# Designing a minibinder against PurQ

Target, phosphoribosylformylglycinamidine synthase subunit PurQ: MKFAVLVFPGSNCDRDMFNAAIKSGVEAEYVDYRETSLSGFDGVLIPGGFSFGDYLRSGAMASVAPIISEVKRLAAEGKPVLGVCNGFQILTEIGLLPGALLHNDSHLFISRNEELEIVNNQTAFTNLYEQGEKVIYPVAHGEGHYYCTDEIYQQLKANNQIILKYVNNPNGSYDDIAGIVNEKGNVCGMMPHPERALETLLGTDSGVKLFEAMVKSWREQHV

Starting binder, 63 residues: QEYDFTKEEDLELLDLQFEAQQRFEALVDEKYGGNPTEEEEEALYERLQEILIEVIREFVRRR

Computed backbone of the complex, before any changes:
Amino acid sequence: MKFAVLVFPGSNCDRDMFNAAIKSGVEAEYVDYRETSLSGFDGVLIPGGFSFGDYLRSGAMASVAPIISEVKRLAAEGKPVLGVCNGFQILTEIGLLPGALLHNDSHLFISRNEELEIVNNQTAFTNLYEQGEKVIYPVAHGEGHYYCTDEIYQQLKANNQIILKYVNNPNGSYDDIAGIVNEKGNVCGMMPHPERALETLLGTDSGVKLFEAMVKSWREQHV
Amino acid sequence: QEYDFTKEEDLELLDLQFEAQQRFEALVDEKYGGNPTEEEEEALYERLQEILIEVIREFVRRR
Repeated sequence: MKFAVLVFPGSNCDRDMFNAAIKSGVEAEYVDYRETSLSGFDGVLIPGGFSFGDYLRSGAMASVAPIISEVKRLAAEGKPVLGVCNGFQILTEIGLLPGALLHNDSHLFISRNEELEIVNNQTAFTNLYEQGEKVIYPVAHGEGHYYCTDEIYQQLKANNQIILKYVNNPNGSYDDIAGIVNEKGNVCGMMPHPERALETLLGTDSGVKLFEAMVKSWREQHV
Repeated sequence: QEYDFTKEEDLELLDLQFEAQQRFEALVDEKYGGNPTEEEEEALYERLQEILIEVIREFVRRR
């Protein structure tokens, strides 16, 4: 199994994402936004980073990068795609996930550990967690307010696409949503950083099971 | 403040920011040997934000 870890300007979590993949026992390679092929990869990791507040359009700018057509191709083939923070923004901008990410209600950048609930443990990203399990992932964002229309929200609920919710909503996200999957369950977007939740000494290790679940799910499909 | 850039402008800005970040990271590696402390990393992160914002400001000034 081999993951592509995408590299964009302003991302500082590409190394964290790379290390998460390696710690889970799979190969990973960095693929910068200017490349035009993801041939030979079994999945895509779109790292989080930091938002530059109102001055930068990192998600929108990244969505026009040459590599994006290959991300869409792998997603359409059913390969796993994970977008964290800026990566979640990219996935909504390119139409692989519904909704949008807006400015935090406070209009302030937030950087802290947040308690979250696993509200659907039946996905390729969550199947090593218990239903209703409380986890701690760090957040670092200024545009973390997930928004969707009531119609989209009802579809997300009906299809069990909401996987992660904030226990204490820090940003105003609709119905406390912190993470979702697409209808097929192979594209996942979330604002909290599981790739920074790998060791208790660094604050939390709750994110380890997310990366292990992705690997387990892939291995089960490739028996 | 959001800017109303075209796709071509967004791509050009993306390339300019990438080049600026690569130059910044090379200077960081020279100064710290790739091993800054957590406090140094936070200050370097803030400095990078300032550089990438200035890339946007310069881009706007050229129009």

The site on PurQ is mostly loops, with nonpolar surface supplied by Pro9, Tyr33, Phe50 and Phe52, next to a helical stretch bearing Met61 and Val64. The binder's first helix lies across target Pro9, Tyr33, Met61 and Val64, while its second meets the two phenylalanines. All structures and outcomes here come from a computational model, so they are plausible predictions that no measurement has confirmed.

Each variant substitutes binder residues in the working design, the best design up to that point.

## 1. Gln17Met

Binder Gln17, in the first helix, rests against target Pro9. With methionine there, the variant is a poorer predicted binder, and the starting design stays. The model cannot place it reliably on PurQ, so no contacts explain the loss.

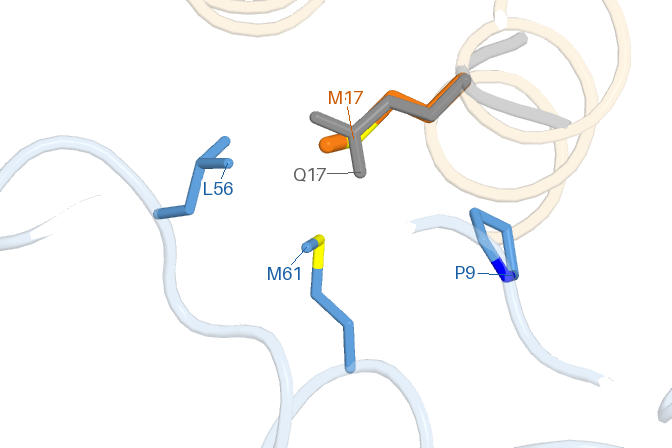
Gln17Met overlaid on the earlier pose, with the old side chain gray, the new one orange, and target Pro9, Leu56 and Met61 blue. Only one of the repeated predictions is pictured each time, with dashes for its possible hydrogen bonds; only those that persist from model to model count as bonds in the text.

## 2. Phe18Trp

Next along the helix, binder Phe18 lies against target Pro9, Tyr33 and Arg34. Tryptophan makes a better predicted binder and joins the working design. It keeps those contacts and adds target Val7, Phe8 and Asp32, suggesting that the larger ring covers this patch more fully. Binder Ile53 and Ile56 also reach target Phe52 and Tyr55, respectively.

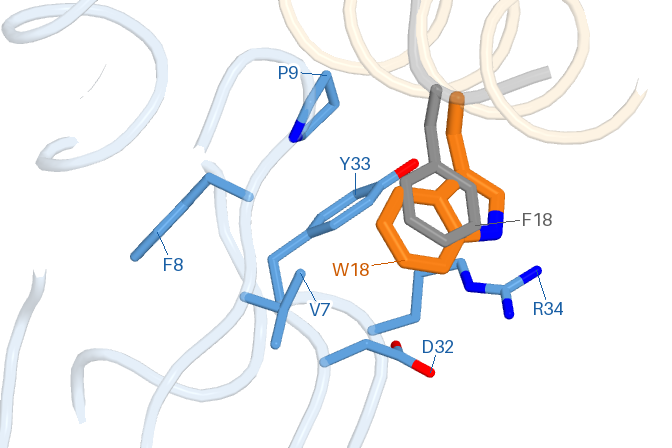
Phe18Trp with target Val7, Phe8, Pro9, Asp32, Tyr33 and Arg34.

## 3. Gln49Met

In the second helix, binder Gln49 touches target Phe50 and hydrogen-bonds to the backbone of target Ser51. The methionine variant is a far poorer predicted binder and is dropped. It has no dependable docked position, perhaps because methionine cannot replace the amide's hydrogen bond.

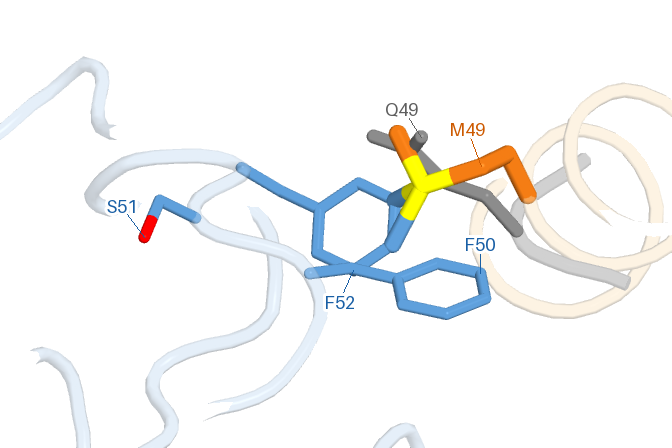
Gln49Met with target Phe50, Ser51 and Phe52.

## 4. Leu48Val

Binder Leu48 also meets target Phe50 from the second helix. Valine gives a much poorer predicted binder, so leucine stays. The binding arrangement becomes uncertain. Shorter and less suited to helices, valine may fail to reach the target's ring.

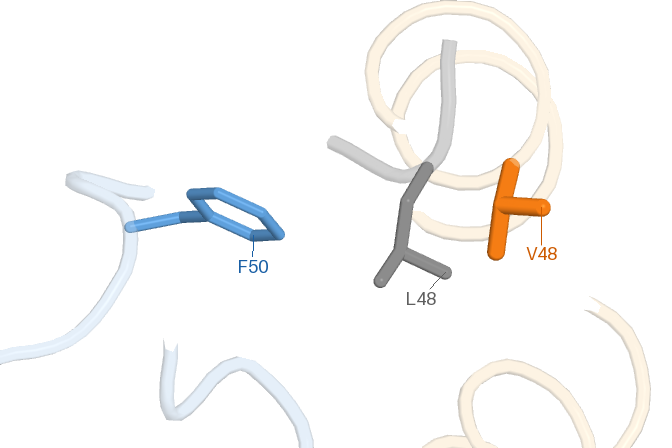
Leu48Val overlaid on the earlier pose, with target Phe50.

## 5. Leu14Phe

Binder Leu14, in the first helix, sits among target Pro9, Tyr33 and Met61, and its backbone hydrogen-bonds to that tyrosine. This variant is a far poorer predicted binder and is set aside. No convincing complex emerges, possibly because a rigid ring fits badly between these residues.

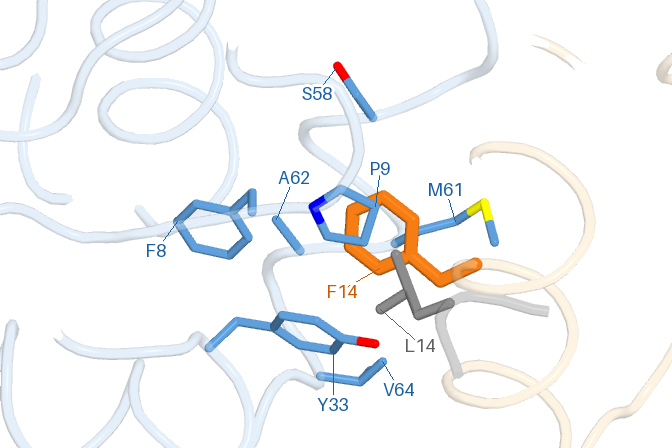
Leu14Phe with target residues including Pro9, Tyr33 and Met61.

## 6. Glu2Arg/Tyr45Asn

Glu2, in the binder's N-terminal loop, touches target Leu56, while binder Tyr45 in the second helix contacts target Asn12 and Phe50. Predicted binding is about the same, and the pair is not adopted.

Binder Arg2 forms a salt bridge with target Glu143 and a backbone hydrogen bond with target Asp54, but approaches the like-charged target Arg57. Binder Asn45 makes no lasting contact. Gains and losses may cancel.

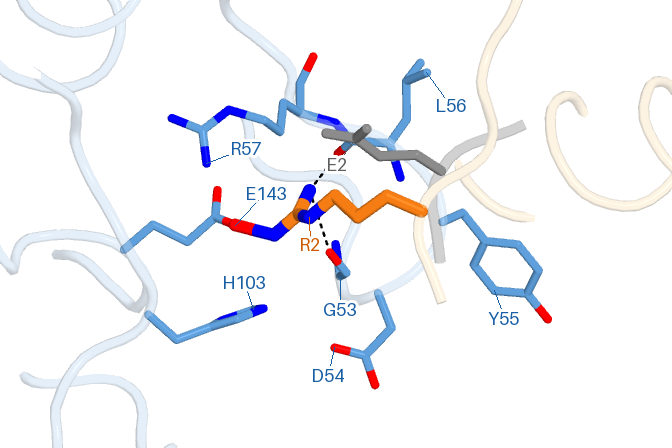
Glu2Arg with target residues including Asp54, Leu56, Arg57 and Glu143.

## 7. Tyr3Ile/Phe5Glu

In the N-terminal loop, binder Tyr3 lies against target Tyr55, and binder Phe5 grazes target Arg57. The result is a much poorer predicted binder, and both aromatics stay. The variant cannot be placed with confidence. Removing the rings may unsettle the loop, though neither substitution can be blamed alone.

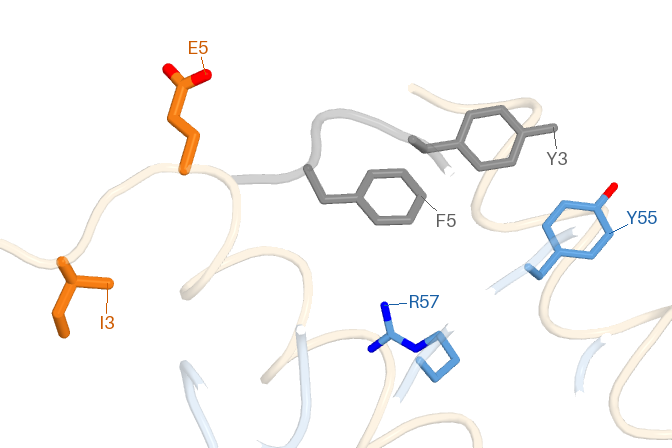
Tyr3Ile/Phe5Glu overlaid on the earlier pose, with target Tyr55 and Arg57.

## 8. Gln1Met

Binder Gln1 shares a backbone-to-backbone hydrogen bond with target Asp54. Methionine makes neither a better nor a poorer predicted binder and is not kept. It only brushes that aspartate, which suggests that the terminal hydrogen bond contributes little.

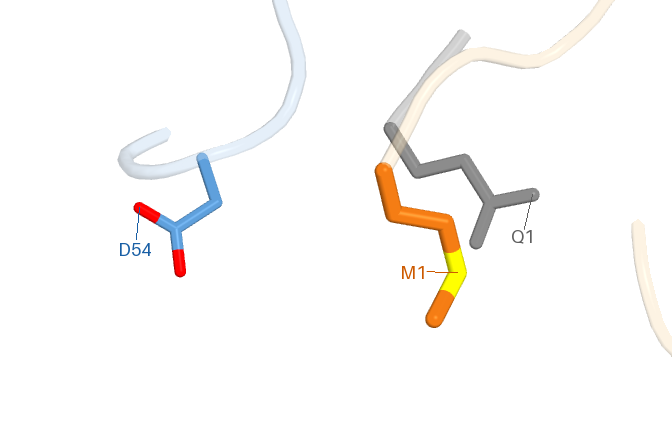
Gln1Met with target Asp54.

## 9. Glu2Arg/Leu14Met

Binder Glu2 contacts target Leu56, and binder Leu14 contacts target Pro9, Tyr33 and Met61. Together the substitutions give a better predicted binder, and both are carried forward.

Binder Met14 keeps leucine's partners and extends to target Ala62, Val64 and Ala65, as might suit a flexible nonpolar chain. Binder Arg2 again pairs with target Glu143 and hydrogen-bonds to target Asp54, now also to His103, while binder Asp10 loses its salt bridge to target Arg57. Either substitution, or both, could supply the gain.

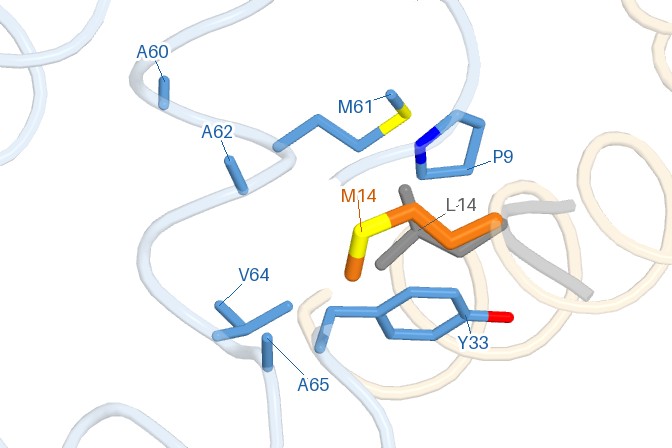
Leu14Met with target residues including Pro9, Tyr33, Met61, Ala62, Val64 and Ala65.

## 10. Leu13Phe/Asp15Glu

On the first helix, binder Leu13 touches target Met61, and binder Asp15 hydrogen-bonds to target Tyr33. Enlarging both yields a far poorer predicted binder, which is discarded. Without a reliable complex, crowding by the ring and a disturbed hydrogen bond are only possibilities.

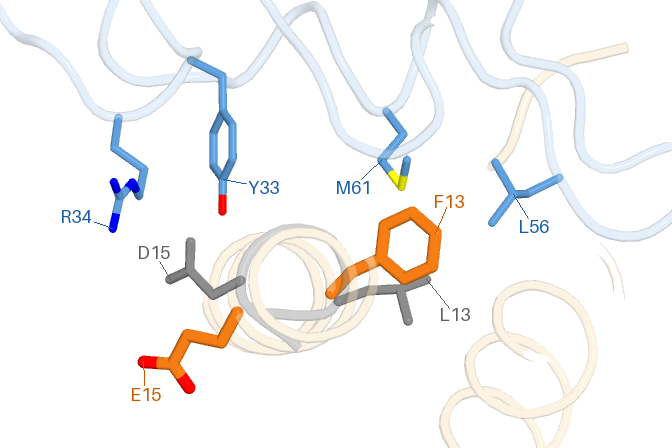
Leu13Phe/Asp15Glu overlaid on the earlier pose, with target Tyr33, Arg34, Leu56 and Met61.

## 11. Gln17Phe

Binder Gln17 now touches target Pro9 and Phe52. The phenylalanine variant is a poorer predicted binder, so glutamine remains. The ring adds target Met61, but binder Trp18 loses target Phe8 and binder Leu11 loses target Pro66. Extra bulk here may shift the rest of the helix.

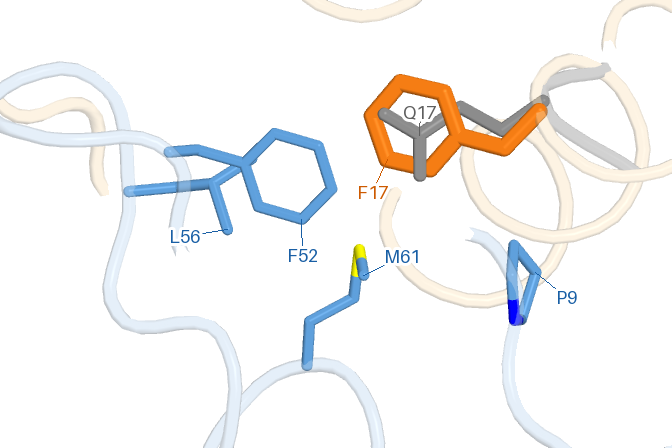
Gln17Phe with target Pro9, Phe52, Leu56 and Met61.

## 12. Leu13Val

Binder Leu13 leans on target Met61. With valine, the variant is about as good a predicted binder, and the working design is unchanged. The smaller side chain still reaches the methionine, which probably explains the tolerance.

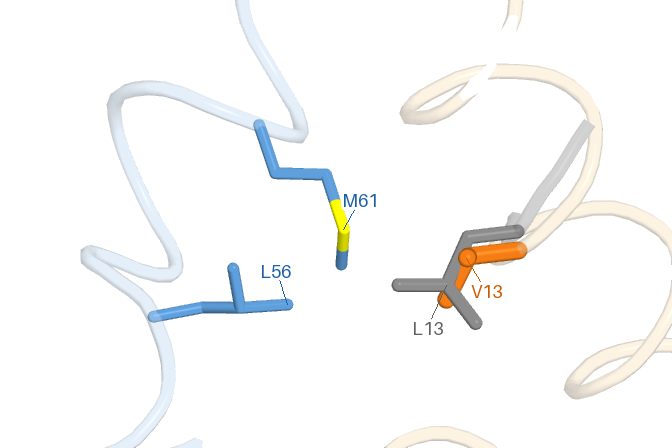
Leu13Val with target Leu56 and Met61.

## 13. Met14Ile

Binder Met14 spans target Pro9, Tyr33, Met61, Ala62, Val64 and Ala65. Isoleucine produces a much poorer predicted binder and is not kept. Contact with the last three disappears, and binder Arg2 loses its hydrogen bonds to target Asp54 and His103. Taken with Leu14Phe, this suggests that the position needs reach and flexibility as well as hydrophobicity.

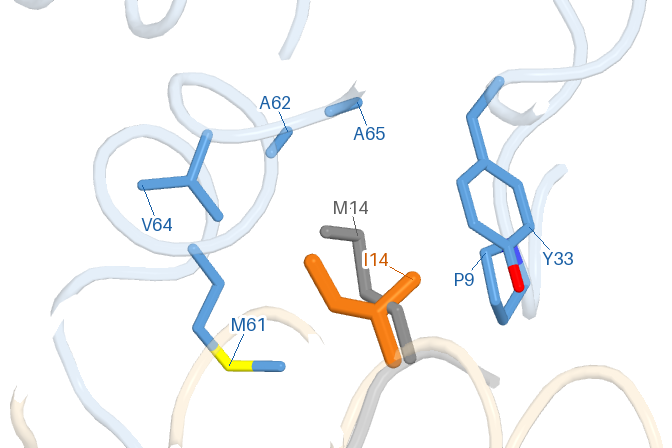
Met14Ile with target Pro9, Tyr33, Met61, Ala62, Val64 and Ala65.

## 14. Tyr3Phe/Leu11Pro

Binder Tyr3 meets target Tyr55 through packing and a backbone hydrogen bond, while binder Leu11 touches target Pro66. A far poorer predicted binder results, and the pair is dropped. Its position on PurQ is unresolved. Proline, lacking a backbone NH, may disrupt the first helix, although the lost tyrosine hydroxyl could also matter.

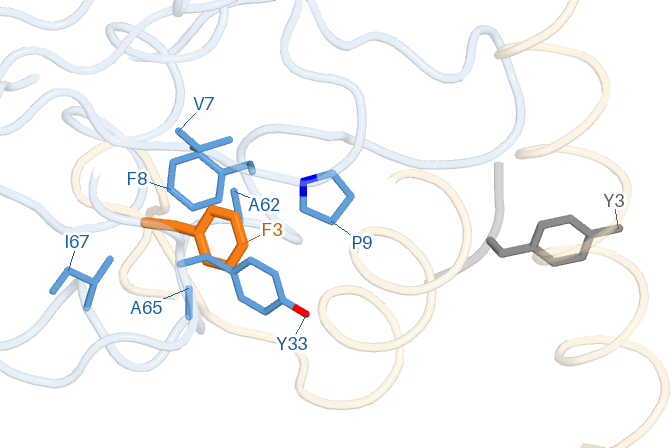
Tyr3Phe overlaid on the earlier pose, with target residues including Phe8, Pro9, Tyr33 and Ala65.

## 15. Gln17Met/Arg57Leu

Binder Gln17 contacts target Pro9 and Phe52. The binder's own Arg57, in the second helix, lies against target Tyr55 and hydrogen-bonds to it. This variant is a comparable predicted binder and is not adopted.

Binder Met17 adds target Leu56 and Met61, while binder Leu57 keeps the tyrosine contact without the hydrogen bond. Added packing may offset lost polar bonding, but the effects cannot be separated.

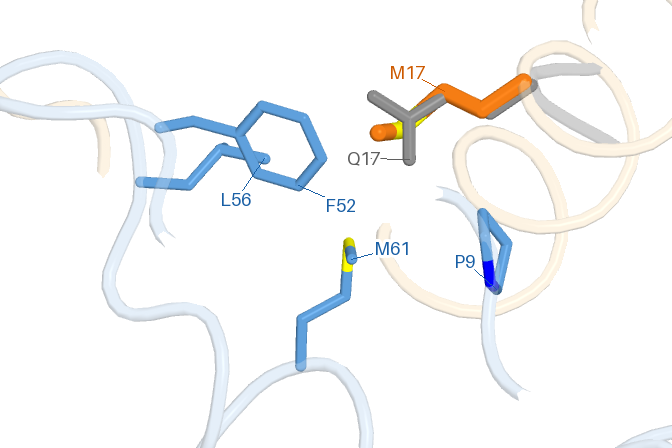
Gln17Met with target Pro9, Phe52, Leu56 and Met61.

## 16. Gln49Met/Leu52Phe

In the second helix, binder Gln49 now only skims target Gly10, Ser51 and Phe52, and binder Leu52 rests on target Phe52. The pair makes a poorer predicted binder and is left behind.

Binder Met49 contacts target Phe50 and Phe52, while the new ring meets target Pro9, Gly10 and Phe50. Binder Arg2 loses its hold on target Asp54, Leu56 and His103, so the local repacking may carry a cost elsewhere.

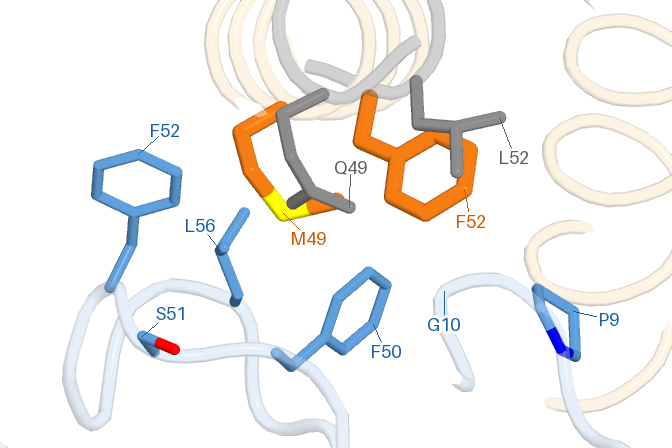
Gln49Met/Leu52Phe with target Pro9, Gly10, Phe50, Ser51, Phe52 and Leu56.

## 17. Asp10Leu/Pro36Tyr

Binder Asp10, in the first helix, touches target Met61. Binder Pro36, in the loop between the helices, has no stable target contact. The variant is a better predicted binder and becomes the working design.

Binder Leu10 covers target Met61 and Val64, whereas binder Tyr36 just brushes target Arg15. Trading a charge that has lost its salt bridge for leucine plausibly suits this nonpolar patch, but neither substitution is tested alone.

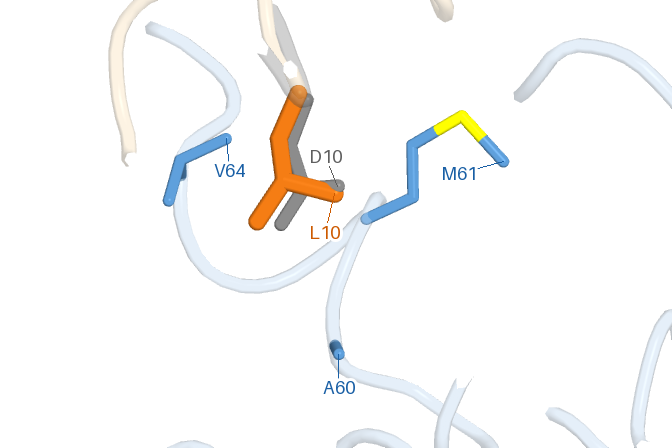
Asp10Leu with target Ala60, Met61 and Val64.

## 18. Gln1Trp/Gln17Tyr

Binder Gln1 lightly touches target Tyr55, and binder Gln17 sits among target Pro9, Phe52 and Met61. With both aromatics, the variant is a far poorer predicted binder and is rejected.

Binder Trp1 spreads over target Asp54 through Arg57, Leu102, His103 and Glu143, and binder Tyr17 keeps glutamine's partners. However, binder Tyr3 loses its backbone hydrogen bond to target Tyr55, and binder Glu41 its salt bridge to target Arg15. The new contacts may displace more useful ones.

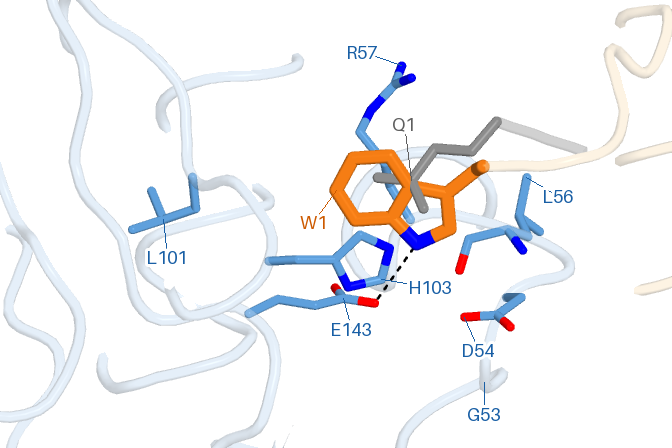
Gln1Trp with target residues including Asp54, Leu56, Arg57, His103 and Glu143.

## The resulting design and what PurQ favors

The best design overall is variant 17: QRYDFTKEELLELMDLQWEAQQRFEALVDEKYGGNYTEEEEEALYERLQEILIEVIREFVRRR

It carries Glu2Arg/Asp10Leu/Leu14Met/Phe18Trp/Pro36Tyr and is a far better predicted binder than the start, with a confidently modelled interface.

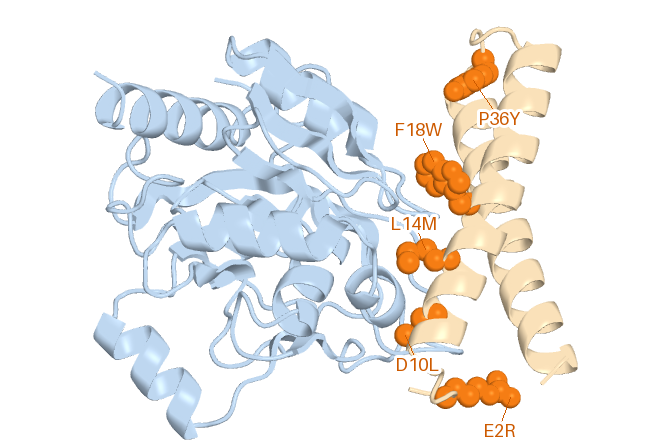
The final complex, with the target pale blue, the binder pale orange and the side chains that differ from the start as orange spheres.

The predictions favor a largely nonpolar face on the binder's first helix. Position 18 suits a broad aromatic against target Pro9, Tyr33 and their neighbors, and tryptophan there is the only gain traced to a single substitution. Position 14 suits a long, flexible methionine reaching target Val64 and Ala65. Leucine at 10 and leucine or valine at 13 cover target Met61. Alongside them, binder Asp15 and Gln21 hydrogen-bond to target Tyr33 and the Gly10 backbone, respectively.

On the second helix, the favored design keeps Leu48 and Gln49 against target Phe50, aliphatic residues at 52, 53 and 56 against target Phe52, and Glu41 paired with target Arg15. Binder Arg2, Tyr3 and Arg57 gather around target Tyr55.

The predictions argue against phenylalanine or isoleucine at binder position 14, valine at 48 and methionine at 49. No variant replacing binder Gln17 improves predicted binding, and those with a ring there fare worse. Paired substitutions also counsel caution about proline in the first helix and about removing the N-terminal aromatics. Larger side chains appear to help where they extend the packing while leaving the main contacts in place.